# Substitutions in a minibinder against a bacterial Nudix hydrolase domain-containing protein

The target was a Nudix hydrolase domain-containing protein from bacteria.

Target sequence: MKVENKINVRVRLVIIHNRKVLVQYRQKGDYYHYIGGHLEYGETIETACIRETKEECGNGVDFDFQKILYIRDFIKPDEDEHSLELFILGSIDKTGKLDGLKDPEHSDGSVWLAWLDIDNLPDNLLPKTLSPKLLRDFNSGFPKEGEYIGEIE

Starting minibinder sequence: SRRRHLLEYIENLLEKLIQAIEEVIEKGEMTEEDRKEIERLARALRKAVIAWLNGDDEEELYYAFQ

All structures and binding effects described here were computed, not measured.

## E15M

The predicted effect of E15M on target engagement was an improvement over the starting design. In the binder's first helix, Glu15 had only grazed target Val3, whereas Met15 packed against it. A flexible, nonpolar side chain probably suited this hydrophobic neighbor better than a carboxylate did. The substitution was carried forward.

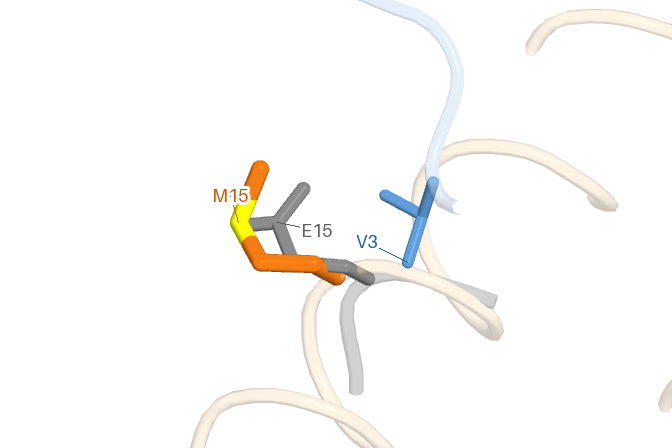
E15M beside target Val3, with the old side chain in gray, the new one in orange and the target residue in blue. Each close-up shows one of several predicted models, with close polar atoms joined by dashes; the discussion ignores those that don't recur across predictions.

## R4P+K16R

The modeled complex suggested that R4P+K16R left binding about level with the best design so far. In helix 1, Pro4 gave up the salt bridge from Arg4 to target Glu40. Arg16 preserved the lysine's salt bridge to target Asp80 and lay against Val3, Glu4 and Asn5, but lost the hydrogen bond to Asn5. Binder Tyr9 shifted its hydrogen bonding from target Glu79 to Asp80. Gains and losses may have canceled, and neither substitution was kept.

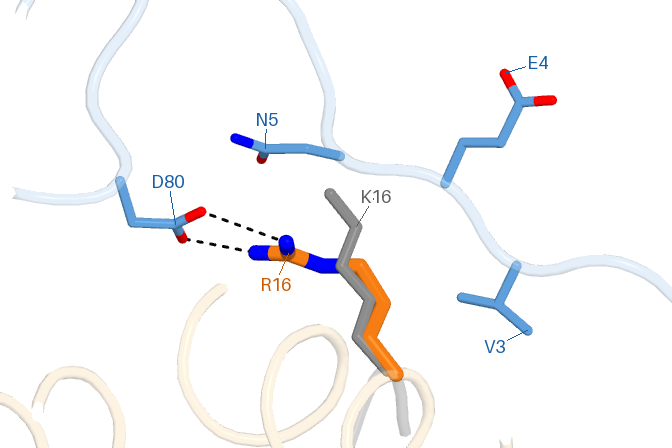
K16R with target Val3, Glu4, Asn5 and Asp80.

## R2M+D57P

Carrying R2M+D57P, the candidate was predicted to bind far more weakly than the best design so far. Arg2 in helix 1 had formed salt bridges with target Glu56 and Asp103, while Asp57, in the loop before helix 3, had paired with target Arg26. The candidate could not be placed reliably on the target. Lost charge pairing or a loop constrained by proline could have been responsible, and both substitutions were dropped.

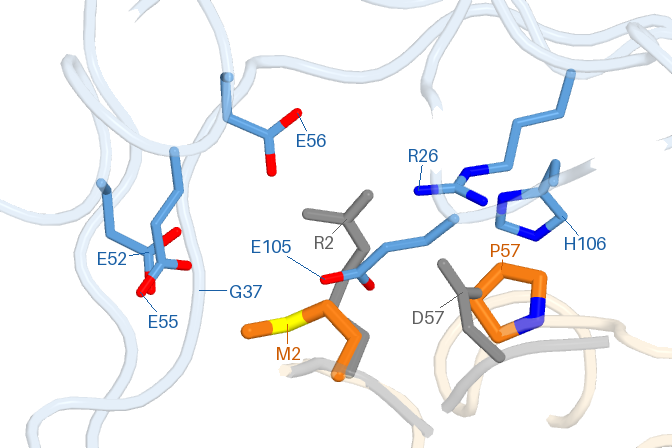
R2M+D57P with target Arg26, Glu52, Glu55, Glu56 and His106 among the surrounding residues.

## R2K+E58D

With R2K+E58D applied, predicted binding was enhanced. Binder Arg2 had sat near the like charge of target Arg26. The lysine avoided it, formed salt bridges with target Glu52 and Glu56, and hydrogen-bonded to the backbone of Gly36. In helix 3, Asp58 retained the glutamate's salt bridge to target Arg10 and hydrogen bond to His38, without its closeness to Glu81. Each substitution may have relieved repulsion while preserving attraction, and they were carried forward together.

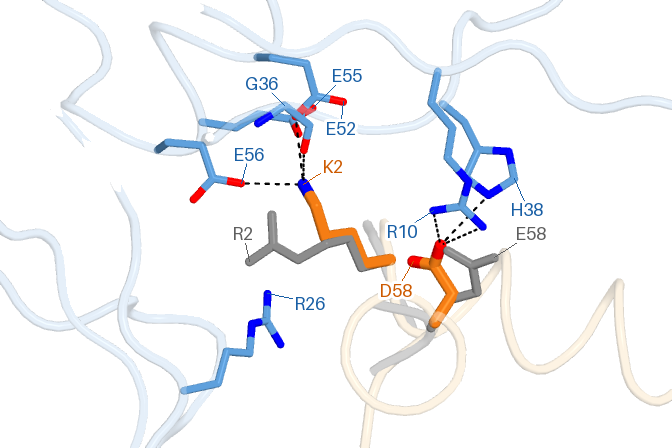
R2K+E58D with target Arg10, Arg26, Gly36, His38, Glu52, Glu55 and Glu56.

## E60D

Computed target engagement after E60D was comparable to that of the best design so far. Asp60 in helix 3 no longer packed against target Arg26, but it kept the salt bridge to that residue and the hydrogen bond to His106. The carboxylate seemed to matter more than the length of the side chain. Glu60 stayed in place.

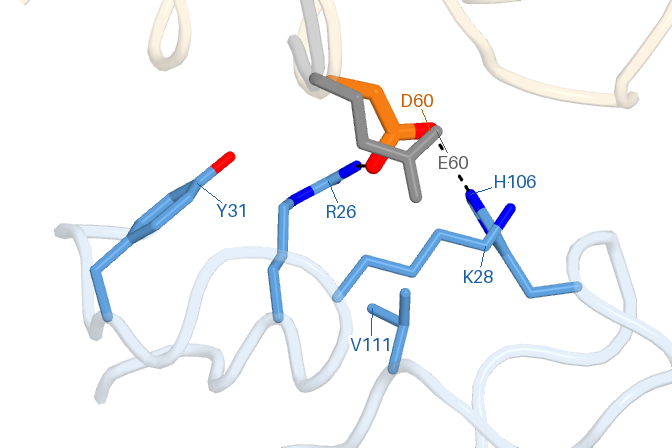
E60D with target Arg26, Lys28, Tyr31, His106 and Val111.

## N12Y+Q19E+D58S

Modeling suggested that N12Y+Q19E+D58S greatly loosened binding. In helix 1, Asn12 had made only glancing contact, and Gln19 had hydrogen-bonded to the backbone of target Val3. Serine at binder position 58 removed the charge that had paired with target Arg10, a plausible cost. No dependable arrangement of the complex emerged, however, so the loss could not be assigned to one substitution. The candidate was set aside.

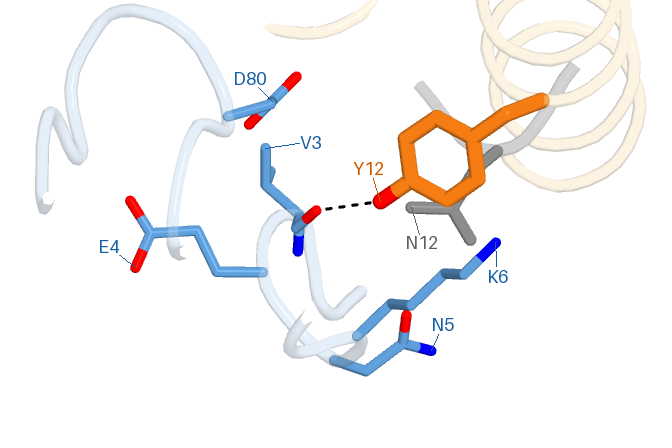
N12Y with target Val3, Glu4, Asn5, Lys6 and Asp80.

## Y62Q

Bearing Y62Q, the binder was expected to be much weaker than the best design so far. Tyr62 in helix 3 had nestled among target Arg10, Phe74, Glu81, Ser83 and Glu85, all on strands, and hydrogen-bonded to Glu85. Gln62 retained only the Phe74 contact and added a hydrogen bond to target Arg12. That bond apparently could not replace a broad ring tipped with a well-placed hydroxyl. Tyr62 was retained.

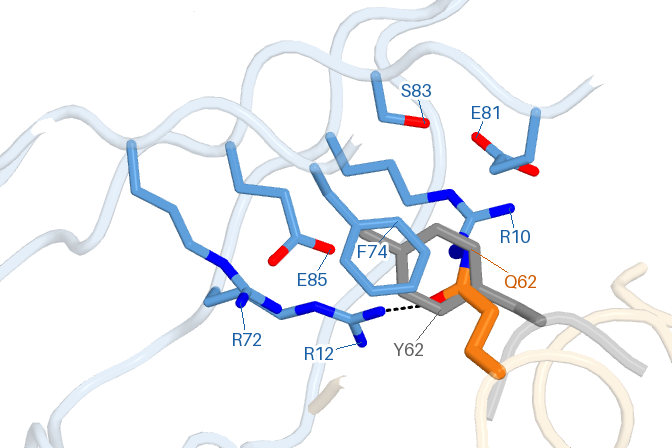
Y62Q with target Arg10, Arg12, Arg72, Phe74, Glu81, Ser83 and Glu85.

## K16A+D58L+F65Y

With K16A+D58L+F65Y in place, modeled binding was sharply reduced. Ala16 lacked the lysine's salt bridge to target Asp80, and Leu58 lost the aspartate's bonds to target Arg10 and His38. In helix 3, Phe65 had rested against target Phe74, Lys76, Glu79 and Glu81, but Tyr65 found no lasting partner. The whole binder also shifted, possibly because charged anchors had been removed, which obscured the individual effects. None of the substitutions was kept.

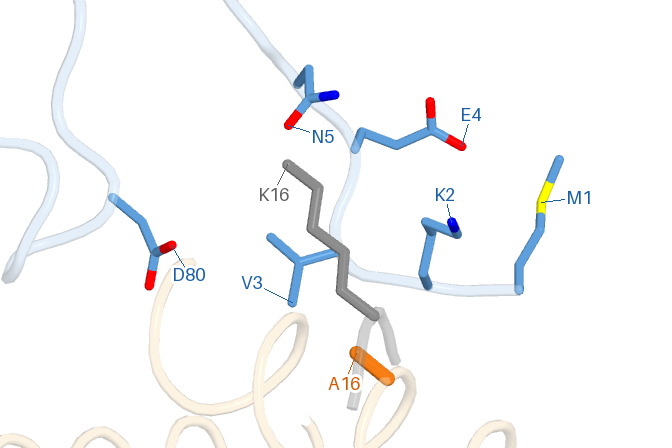
K16A with target Met1 through Asn5 and Asp80.

## Q19I+E60G

The predicted effect of Q19I+E60G was reduced engagement relative to the best design so far. Ile19 touched target Val3 but lost the glutamine's hydrogen bond to its backbone. Gly60 made a backbone hydrogen bond to target Tyr31 while surrendering the links to Arg26 and His106, and binder Asp56 switched from target Lys28 to Arg26. The new contacts seemingly fell short of replacing the old polar ones, and the pair was discarded.

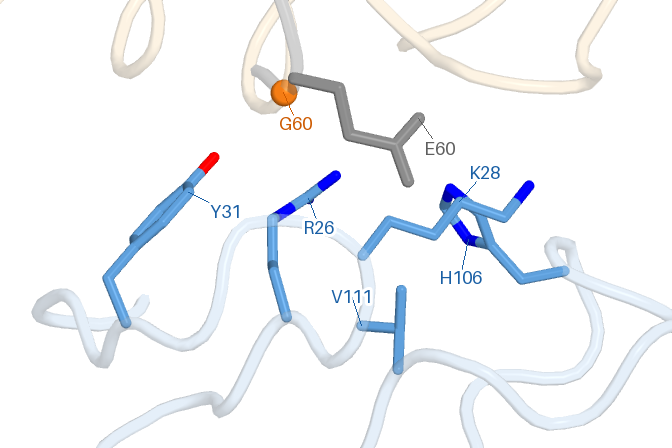
E60G with target Arg26, Lys28, Tyr31, His106 and Val111.

## K2H

The modeled complex indicated that K2H loosened binding. Binder His2 offered a hydrogen bond to target Glu56, where the lysine had formed salt bridges with Glu52 and Glu56 and reached the Gly36 backbone. Histidine is shorter and mostly uncharged at neutral pH, which probably made it a poorer match for this acidic cluster. The lysine remained.

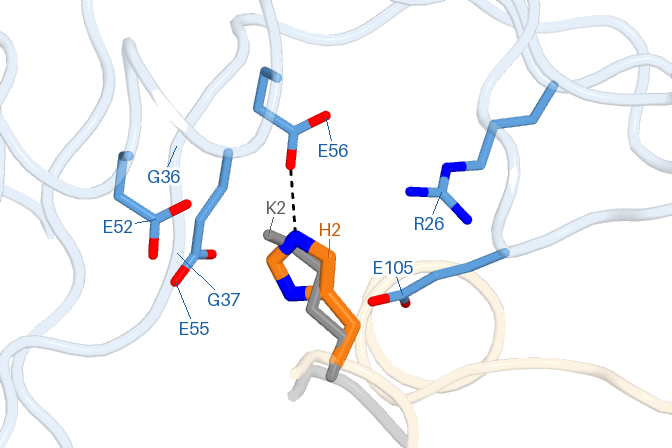
K2H with target Arg26, Gly36, Gly37, Glu52, Glu55, Glu56 and Glu105.

## E60D+Y62W+F65M

Carrying E60D+Y62W+F65M, the candidate was predicted to be a weaker binder than the best design so far. Asp60 reproduced the glutamate's contacts. Trp62 lay against target Phe74, Glu79 and Glu81 but lost the tyrosine's contacts with Arg10, Ser83 and Glu85, and Met65 had no persistent contact. Salt bridges from binder Lys47 to target Glu79 and from binder Glu59 to target Arg10 also disappeared. The bulky indole may have unsettled helix 3, although it was not tested alone. The candidate was dropped.

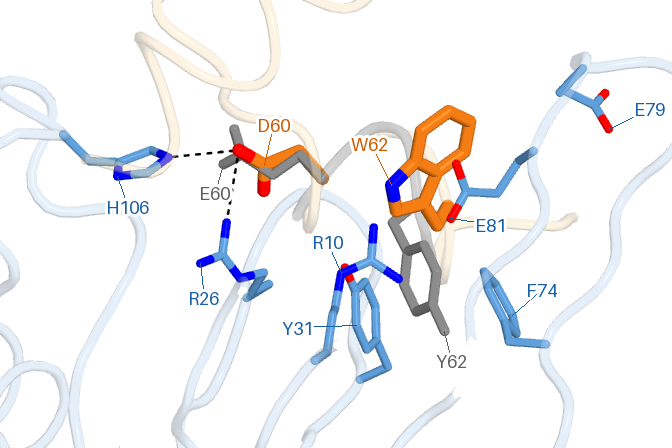
Y62W+E60D with target Arg10, Arg26, Tyr31, Phe74, Glu79, Glu81 and His106.

## N12Y+E60D+F65M

With N12Y+E60D+F65M applied, binding was expected to be enhanced. Where Asn12 had skimmed the surface, Tyr12 packed against target Val3, Lys6 and Asp80 and hydrogen-bonded to Asp80 and the Lys6 backbone. Binder Leu13 lost its contact with Asp80. Asp60 preserved the glutamate's interactions, and Met65, now accompanied by Tyr62, covered the same patch as Phe65.

The contacts pointed to Tyr12 as the likeliest source of the gain, though no candidate isolated it. Its earlier appearance with Q19E+D58S showed how differently a substitution could fare in other company. All three substitutions were carried forward.

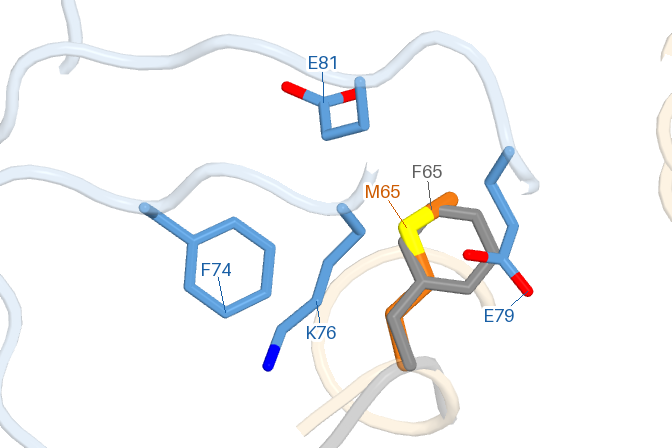
F65M with target Phe74, Lys76, Glu79 and Glu81.

## Y9T

The computed effect of Y9T was a reduction in target engagement. Tyr9 in helix 1 had hydrogen-bonded to the backbone of target Glu79, whereas Thr9 merely brushed target Lys6. Binder Tyr12 also stopped packing against target Asp80, although Leu13 regained that contact. Threonine has a hydroxyl too, but presumably lacked the reach to use it here. Tyr9 was kept.

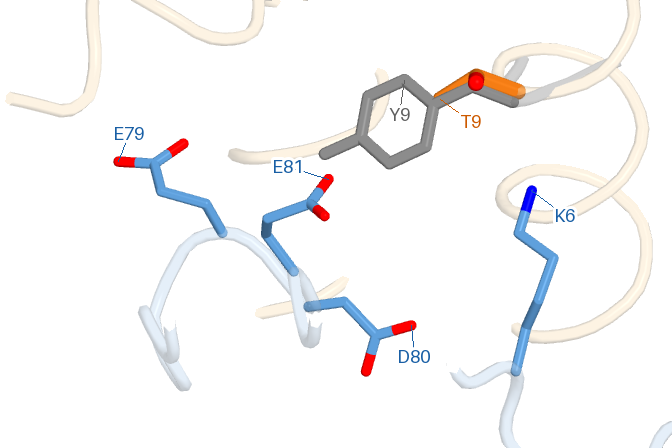
Y9T with target Lys6, Glu79, Asp80 and Glu81.

## Y9T+T31S+A44V

The modeled complex suggested that Y9T+T31S+A44V left binding essentially unchanged. Thr9 again lost the bond to target Glu79, and the binder's loop position 31 had no stable contact with either side chain. In helix 2, Val44 rested on Glu79 as alanine had. New hydrogen bonds from binder Ser1 to target Glu105 and from binder Arg43 to the target Asp78 backbone may have offset the cost of Y9T. The best design so far stood.

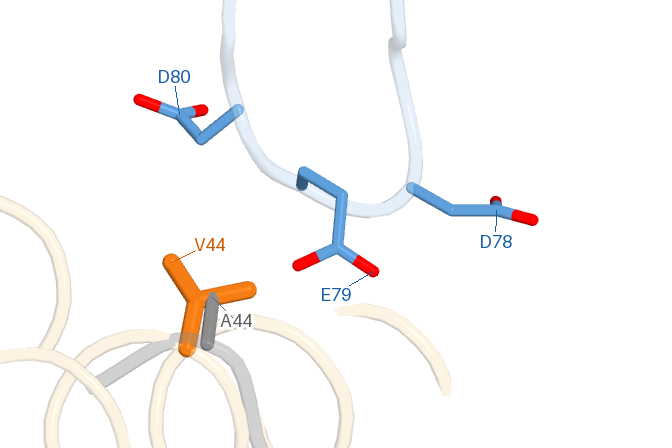
A44V with target Asp78, Glu79 and Asp80.

## Y9T+Q19A+A64S

Bearing Y9T+Q19A+A64S, the candidate was predicted to bind about as well as the best design so far. Thr9 and Ala19 gave up hydrogen bonds to the target backbone at Glu79 and Val3, respectively, and position 64 in helix 3 made no regular contact before or after. The contacts did not explain why this combination held up when Y9T alone had not. It was not adopted.

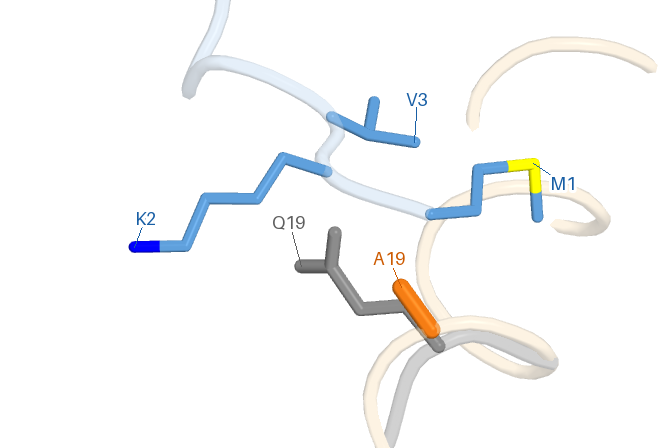
Q19A with target Met1, Lys2 and Val3.

## T31S

With T31S alone, predicted binding was maintained. Neither threonine nor serine at this binder loop position engaged the target consistently, so removing a methyl group probably changed little at the interface. Thr31 remained.

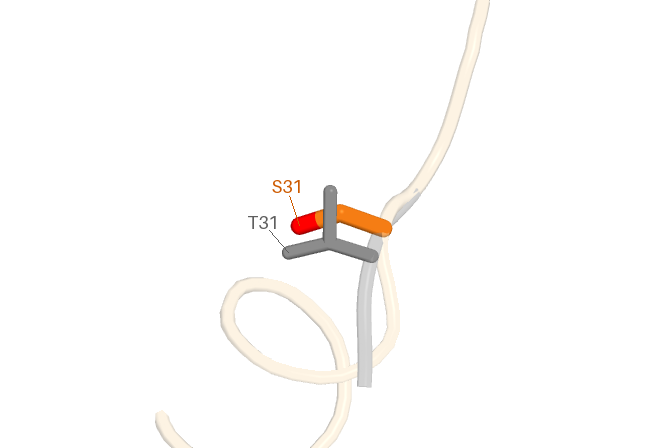
T31S, with no target residue near enough to be drawn.

## D58E

The predicted effect of D58E was weaker engagement than in the best design so far. Glu58 kept the salt bridge to target Arg10 but lost the hydrogen bond to His38 and again approached the like charge of Glu81. Binder Lys2 also lost a salt bridge it had acquired with target Glu55. This reversal isolated position 58 and supported the inference that the shorter acid reached Arg10 with less repulsion. Asp58 was retained.

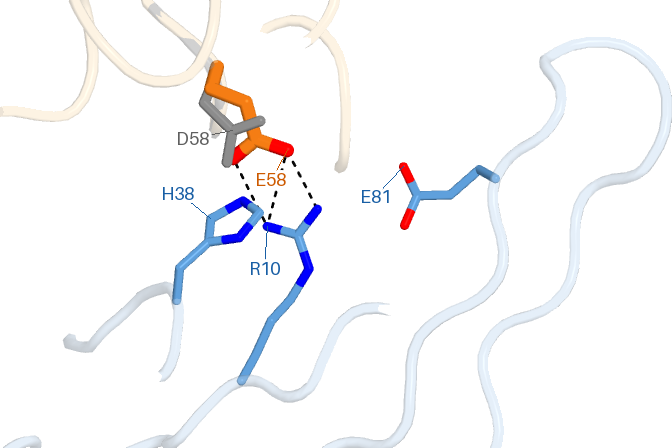
D58E with target Arg10, His38 and Glu81.

## L41Y

Modeling indicated that L41Y loosened binding. In helix 2, Tyr41 lay against target Asp80 as leucine had, but binder Lys16 and Arg40 both lost their salt bridges to that residue. The larger ring may have crowded them away, and a new hydrogen bond from Lys16 to the target Val3 backbone apparently did not compensate. Leu41 stayed.

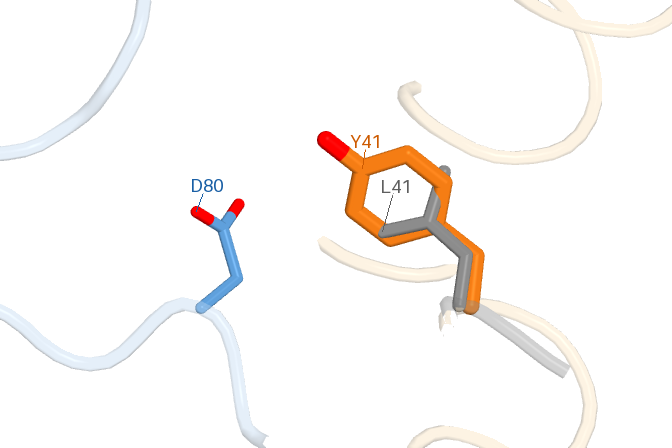
L41Y with target Asp80.

## The final design: R2K+N12Y+E15M+E58D+E60D+F65M

The best design overall combined E15M, R2K+E58D and N12Y+E60D+F65M. It was predicted to bind far better than the starting design, and its interface was modeled with confidence.

Final sequence: SKRRHLLEYIEYLLMKLIQAIEEVIEKGEMTEEDRKEIERLARALRKAVIAWLNGDDDEDLYYAMQ

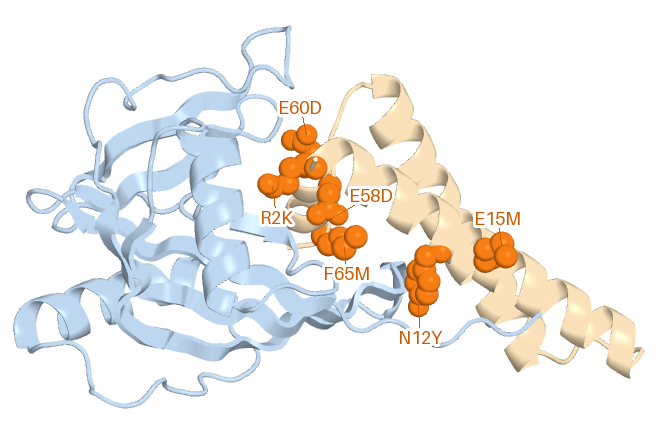
The final complex, with the target in pale blue, the binder in pale orange and the side chains that differ from the start as orange spheres.

## What the predictions favored

In and just before helix 3, the predictions favored acidic side chains at binder positions 56 to 60, facing target Arg10, Arg12, Arg26 and Lys28. Position 58 did best as aspartate, while position 60 accepted either acid. Tyrosine was preferred at position 62, where it combined broad packing with a hydrogen bond to target Glu85. Binder Tyr63, never varied, extended the packing, and position 65 could cover target Phe74 as either phenylalanine or methionine.

In helix 1, the favored design placed lysine at position 2 among target Glu52, Glu55 and Glu56, and methionine at position 15 against target Val3. Tyrosines at positions 9 and 12 reached target Glu79 and Asp80, although Tyr9 was dispensable in some combinations. Binder Lys16 and Arg40 supplied positive charge around Asp80, with leucine preferred to tyrosine beside them at position 41.

The predictions argued against weakening the charge at position 2, lengthening the acid at 58, replacing Tyr62 or adding bulk at 41. Candidates that removed the acid at position 57, 58 or 60 also fared worse, though always alongside other substitutions. Overall, the modeled target favored complementary charges held clear of like-charged neighbors, together with close packing that left nearby salt bridges intact.